# Mutating a minibinder against Escherichia coli FMN reductase

The starting design was a 65-residue minibinder that laid two helices and both terminal loops against the NADPH-dependent FMN reductase of Escherichia coli.

Target sequence: MRVITLAGSPRFPSRSSSLLEYAREKLNGLDVEVYHWNLQNFAPEDLLYARFDSPALKTFTEQLQQADGLIVATPVYKAAYSGALKTLLDLLPERALQGKVVLPLATGGTVAHLLAVDYALKPVLSALKAQEILHGVFADDSQVIDYHHRPQFTPNLQTRLDTALETFWQALHRRDVQVPDLLSLRGNAHA

Starting binder: MPIFSPELTPKQRAFYERKAEKYKKEAAKYPPGSPEYQKYYQEYAYYQGRLDYADGKDFWTYYFQ

Predicted starting complex, target first:
Amino acid sequence: MRVITLAGSPRFPSRSSSLLEYAREKLNGLDVEVYHWNLQNFAPEDLLYARFDSPALKTFTEQLQQADGLIVATPVYKAAYSGALKTLLDLLPERALQGKVVLPLATGGTVAHLLAVDYALKPVLSALKAQEILHGVFADDSQVIDYHHRPQFTPNLQTRLDTALETFWQALHRRDVQVPDLLSLRGNAHA
Amino acid sequence: MPIFSPELTPKQRAFYERKAEKYKKEAAKYPPGSPEYQKYYQEYAYYQGRLDYADGKDFWTYYFQ
Repeated sequence: MRVITLAGSPRFPSRSSSLLEYAREKLNGLDVEVYHWNLQNFAPEDLLYARFDSPALKTFTEQLQQADGLIVATPVYKAAYSGALKTLLDLLPERALQGKVVLPLATGGTVAHLLAVDYALKPVLSALKAQEILHGVFADDSQVIDYHHRPQFTPNLQTRLDTALETFWQALHRRDVQVPDLLSLRGNAHA
Repeated sequence: MPIFSPELTPKQRAFYERKAEKYKKEAAKYPPGSPEYQKYYQEYAYYQGRLDYADGKDFWTYYFQ
């Protein structure tokens, strides 16, 4: 089982990257292979000027192709995800998320943040053909404490993240369920 | 609540040791200062930092450098 964690903040460390650090720790405890990416792993010119031959982009795309799931975290900027994250998503192949389970995570200072995820980020993930886009988790800025030094979460945030990661793990394993051959059922249904 | 426990089980320690070694070797395939080296060294720093934290060292200051 292989998962990409993608930190969509233009800054590191950040509140949104700390959510992925927690997710990586929990998934490592479940024997999930985690490939962690930050936007700082890409040359800024490669993203800004749409250089499809970027070595980092090639490596990311190859790892993403082999992945079963994606956990993507972003700050809420201007009622949406970060512009920096969009510069990466714009360079991905048309069906980059085909067959994958996606868990969106966001951080911000207002409770209206979920609409930004639902109306800005999730449509892009759907256009990339994500198999399943989970509800996601929003962390209010006050729930992520001391993220520059020793990140801590409030109990409420930790519980919501644990629940979301369990749902994500279950969704990954549902992909292995065989669907009956509908052509066989159409012709001669069994009792 | 800190996002990491300082304690690792023997199984978790062995896992983190394998990951640290993997990413150290991966980074060594590239020139120092290259984007590939920096990417894989960052992964190495995470897994080695978690081992160091379990040994009572300061992981967080190291990792955020």

The binder's N-terminal loop made backbone hydrogen bonds with target P151 and F153. Its helices formed salt bridges with target R24, E25, D31 and E33, while its aromatic C-terminal loop rested against the target loops around F12 and H149. All structures and outcomes here are computed predictions, not laboratory measurements.

## Trial 1: K39S

Binder K39, in helix 2, hydrogen-bonded to the backbone of target H36 and lay against W37 and N41. With serine, predicted binding was weaker, and the starting design remained the baseline. S39 still touched target W37 and bonded to Q63, but was probably too small to cover this patch well.

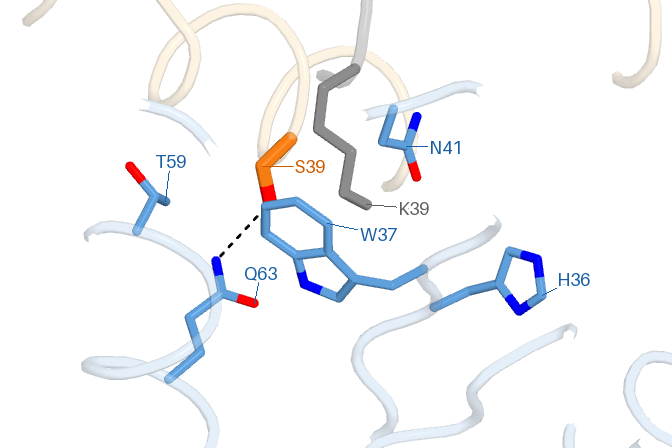
K39S near target H36, W37, N41 and Q63, with the old side chain gray, the new one orange and target residues blue. Throughout, dashed lines are the polar contacts of just the one model drawn; the text goes by what most predictions agree on, which may be fewer bonds.

## Trial 2: F4Y

In the binder's N-terminal loop, F4 rested on target E21 and E25. Tyrosine was expected to help slightly and entered the baseline. Y4 retained that packing, reached target P151 and hydrogen-bonded to E21. A ring bearing a hydroxyl plausibly suited this acidic surface better.

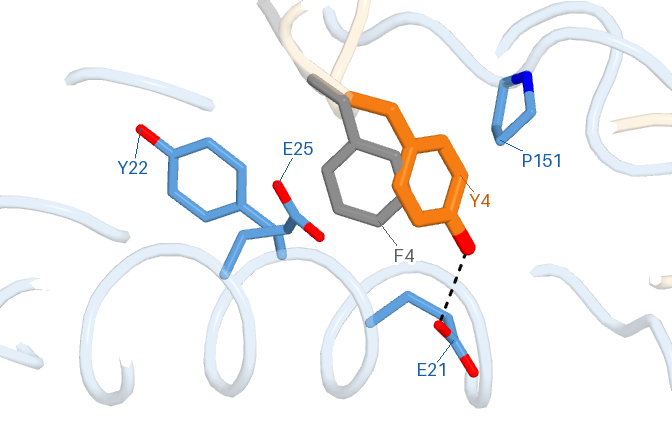
F4Y beside target E21, Y22, E25 and P151.

## Trial 3: R50Y/W60E

Binder R50, in helix 2, formed a salt bridge with target E25, while W60, in the C-terminal loop, lay on target H149, R150 and P151. Predicted affinity decreased sharply, and the pair was discarded. The mutant could not be placed reliably, leaving its contacts unknown. Removing a charge pair and a large ring could both have mattered.

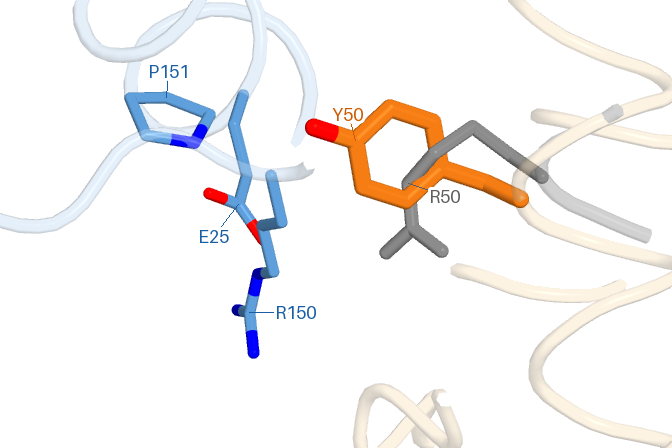
R50Y with target E25, R150 and P151.

## Trial 4: W60K/F64N

Binder W60 covered target H149 through P151, and F64, in the same binder loop, touched target F12 and P13. Replacing both was predicted to be deleterious, so the baseline stood. Neither new residue held a steady contact. Lost aromatic packing was a possible cause, though the mutations' effects could not be separated.

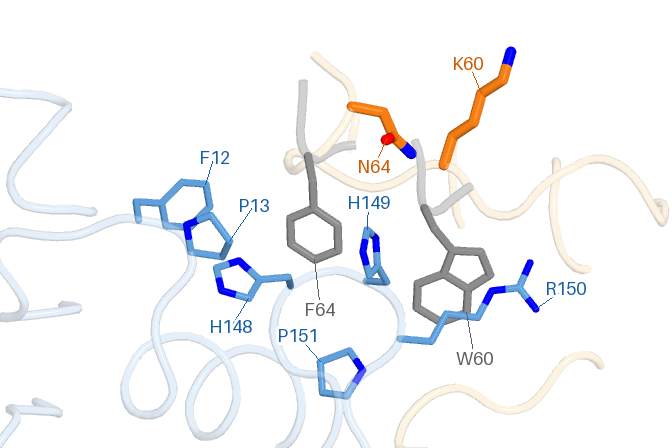
W60K/F64N near target F12, P13, H149, R150 and P151.

## Trial 5: K39Y

Tyrosine replaced the binder lysine that met target H36, W37 and N41. Predicted affinity was essentially unchanged, and K39 stayed. Y39 preserved the bond to the target H36 backbone and both packed against and hydrogen-bonded to W37, suggesting that a large side chain could serve without a positive charge.

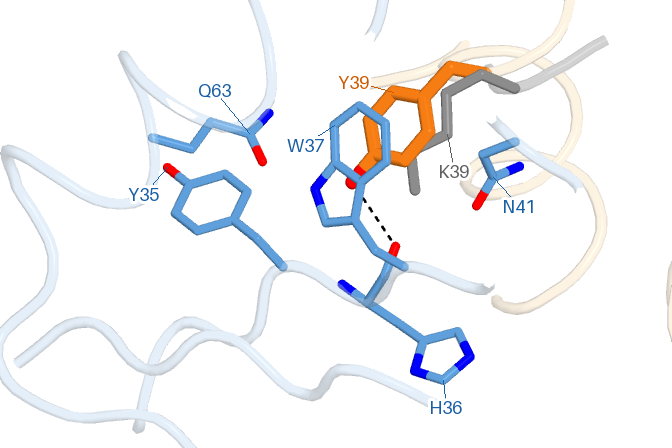
K39Y among target H36, W37 and N41.

## Trial 6: P2A/K39Q

Binder P2, in the N-terminal loop, touched target Q152, while K39 spanned target H36, W37 and N41. The double mutation was expected to hurt and was dropped. A2 only grazed the target; Q39 kept the H36 and W37 contacts but lost N41. Either a looser loop or reduced coverage at position 39 might have been responsible.

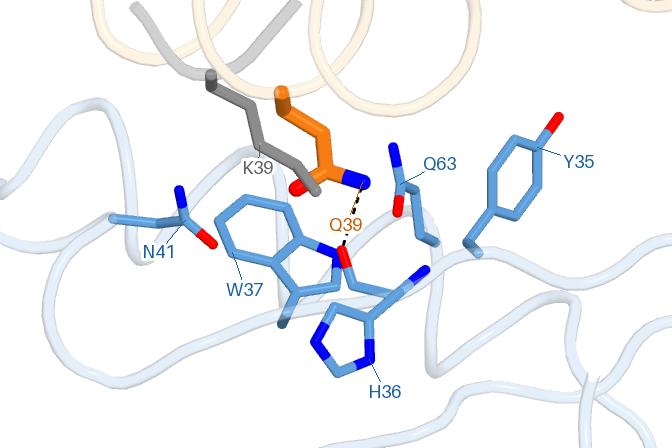
K39Q with target H36, W37 and N41.

## Trial 7: K19M

From helix 1, binder K19 formed a salt bridge with target E33. Methionine gave lower predicted affinity, so lysine was retained. M19 still lay against E33, but neutral packing apparently could not replace the attraction of opposite charges.

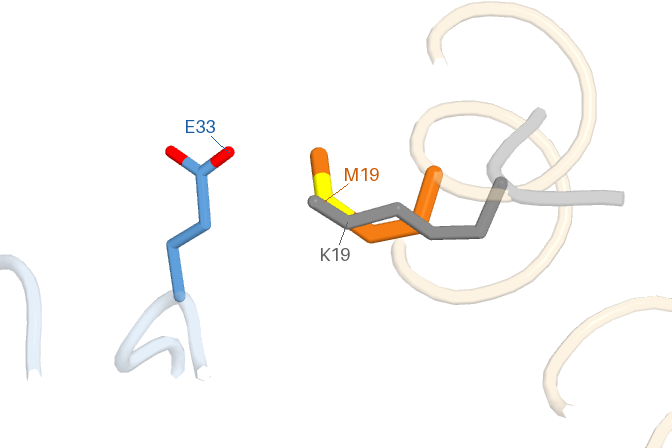
K19M beside target E33.

## Trial 8: F64S

Binder F64, resting on target F12 and P13, was mutated alone. Predicted binding weakened, leaving the baseline as it was. S64 made no lasting contact, and several distant contacts shifted. In this background, the cost may have come from the missing ring or from that wider adjustment.

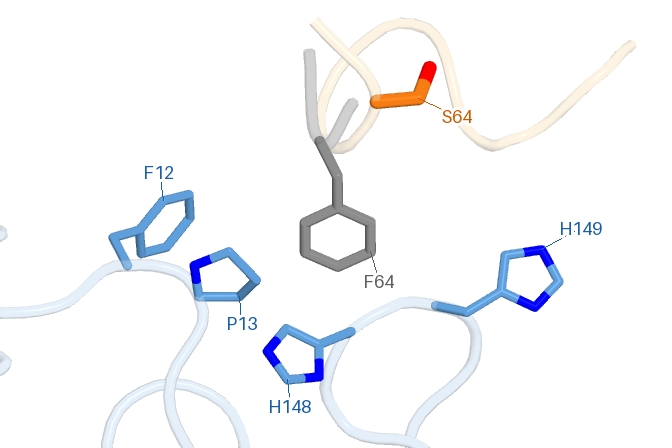
F64S near target F12, P13, H148 and H149.

## Trial 9: I3V

Binder I3, in the N-terminal loop, nestled among target S18, E21, Y22 and P151 through F153. Valine was predicted to be neutral and was not adopted. V3 lost target S18 and Q152 but kept the other packing and the backbone bond to P151. The smaller beta-branched side chain seemed sufficient.

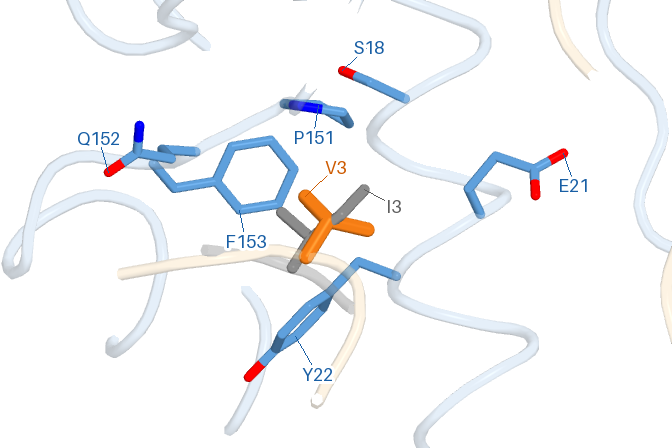
I3V among target S18, E21, Y22, P151, Q152 and F153.

## Trial 10: Q42R

In helix 2, binder Q42 hydrogen-bonded to target N41. Predicted affinity increased slightly with arginine, which joined F4Y in the baseline. R42 exchanged that bond for packing against target F12, perhaps because its longer side chain could reach the aromatic ring.

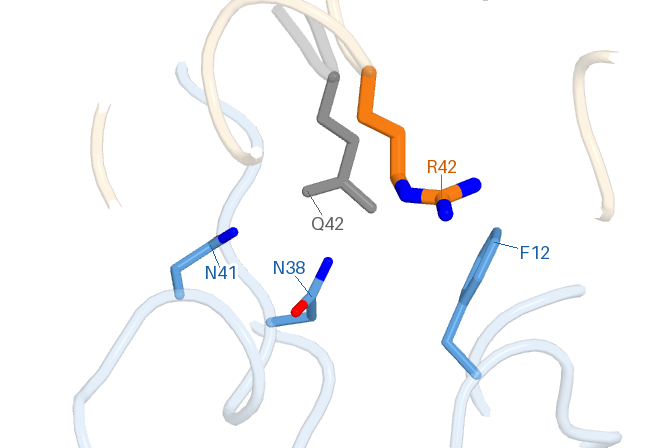
Q42R with target F12, N38 and N41.

## Trial 11: K39Y

With R42 now nearby, binder K39 still contacted target H36, W37 and N41. Tyrosine made little difference to predicted binding and was not kept. Y39 packed against and hydrogen-bonded to target W37 and Q63, possibly offsetting its loss of H36 and N41.

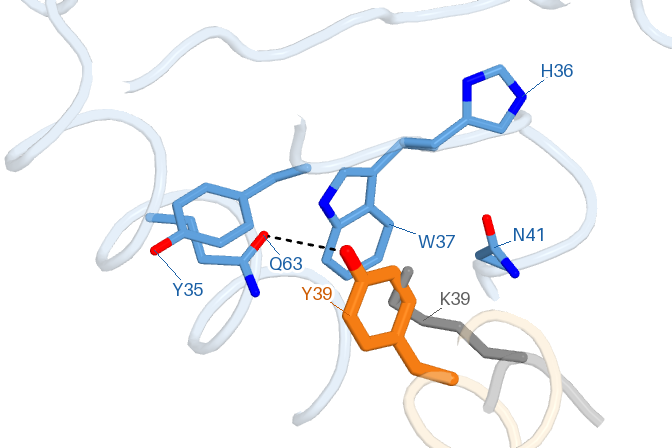
K39Y near target H36, W37, N41 and Q63.

## Trial 12: Y47H/F64N

Binder Y47, in helix 2, only brushed target R24, N28 and V34, whereas F64 lay against target F12, P13, H149 and P151. Together the mutations were predicted to be beneficial, and both entered the baseline.

H47 scarcely reached target R24, and N64 had no stable partner, so their own contacts did not explain the gain. Elsewhere, binder Y16 gained hydrogen bonds to target E25 and N28, and binder M1 gained a backbone hydrogen bond with target Q158. The interface may have settled differently, but neither mutation could be credited alone.

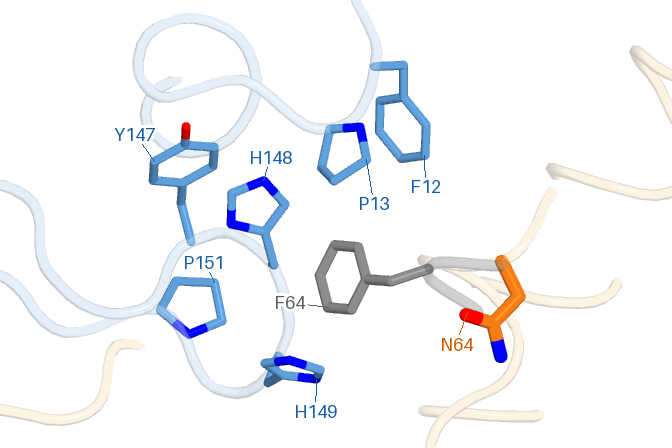
F64N with target F12, P13, H149 and P151.

## Trial 13: K39Y

In the new baseline, binder K39 touched target W37 and N41 without bonding to H36. Tyrosine was again predicted to be neutral, and lysine remained. Y39 lay on target W37 and bonded to Q63, consistent with either large side chain covering the site adequately.

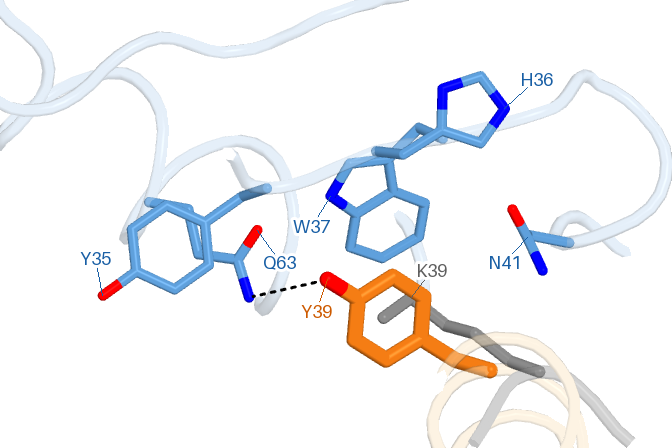
K39Y beside target W37, N41 and Q63.

## Trial 14: I3L

Binder I3 sat against target E21, Y22, P151 and F153, its backbone bonded to P151. Predicted affinity was far lower with leucine, which was rejected. L3 kept all those partners, so its contacts did not account for the drop. Moving the branch away from the beta carbon may have disturbed the loop, since binder M1 lost its bond to target Q158 and binder Y4 its packing on target E21.

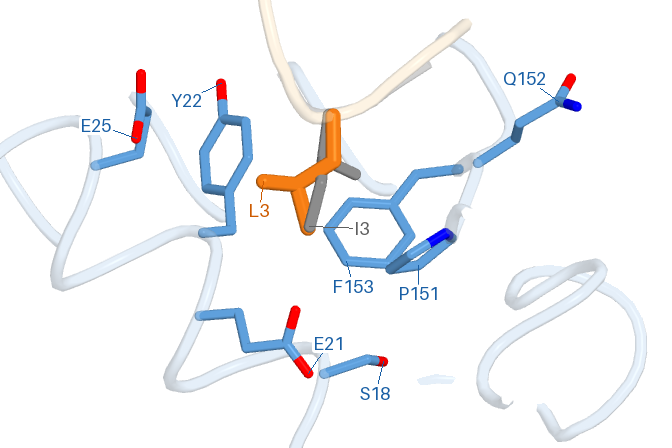
I3L among target E21, Y22, P151 and F153.

## Trial 15: M1Q/Y16A

Binder M1 made backbone hydrogen bonds with target F153 and Q158 and touched P155, while Y16, in helix 1, bonded to target E25 and N28. The pair was expected to hurt greatly and was not carried forward. Q1 preserved the backbone bonds but lost P155; A16 had no steady contact. Losing the tyrosine's bonds was a plausible cause, although neither mutation was tested alone.

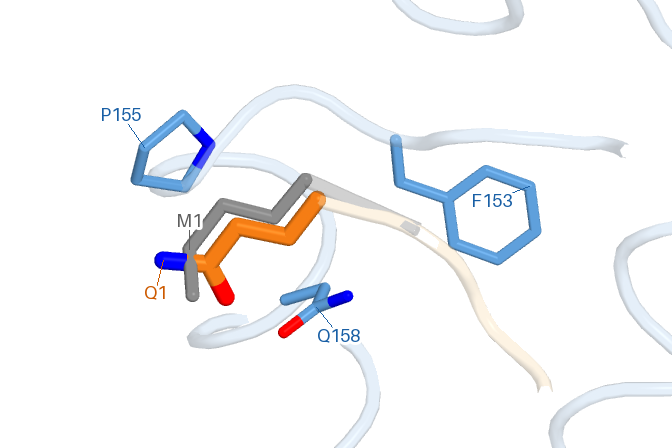
M1Q near target F153, P155 and Q158.

## The final design: F4Y/Q42R/Y47H/F64N

The best design was the baseline from trial 12, whose predicted binding was far stronger than that of the start, with a confidently modelled interface.

Final binder: MPIYSPELTPKQRAFYERKAEKYKKEAAKYPPGSPEYQKYYREYAYHQGRLDYADGKDFWTYYNQ

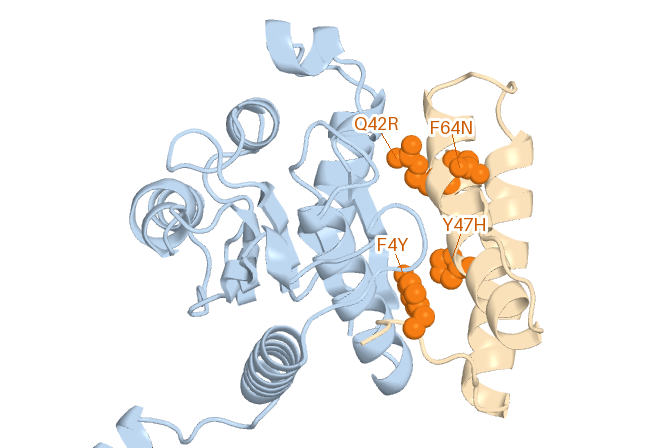
The final complex, with the target pale blue, the binder pale orange and the side chains changed by F4Y/Q42R/Y47H/F64N as orange spheres.

## What this target wants from a binder

The predictions favored an N-terminal loop paired with the backbone of target P151 and F153, carrying isoleucine or valine at binder position 3 and, by a slight margin, tyrosine at position 4 to bond with target E21. Along the helices they favored complementary charges: binder K11, K19, E43 and R50 faced target D31, E33, R24 and E25, respectively, though only K19 was tested alone. Binder Y16 added hydrogen bonds to target E25 and N28.

Binder position 39 suited lysine or tyrosine against target W37, and position 42 slightly favored arginine against target F12. Binder Y62 and Y63 supplied the final C-terminal packing, and replacing F64 was favorable only as part of Y47H/F64N. The predictions argued most strongly against I3L, R50Y/W60E and M1Q/Y16A, and also against K19M, K39S, F64S, P2A/K39Q and W60K/F64N.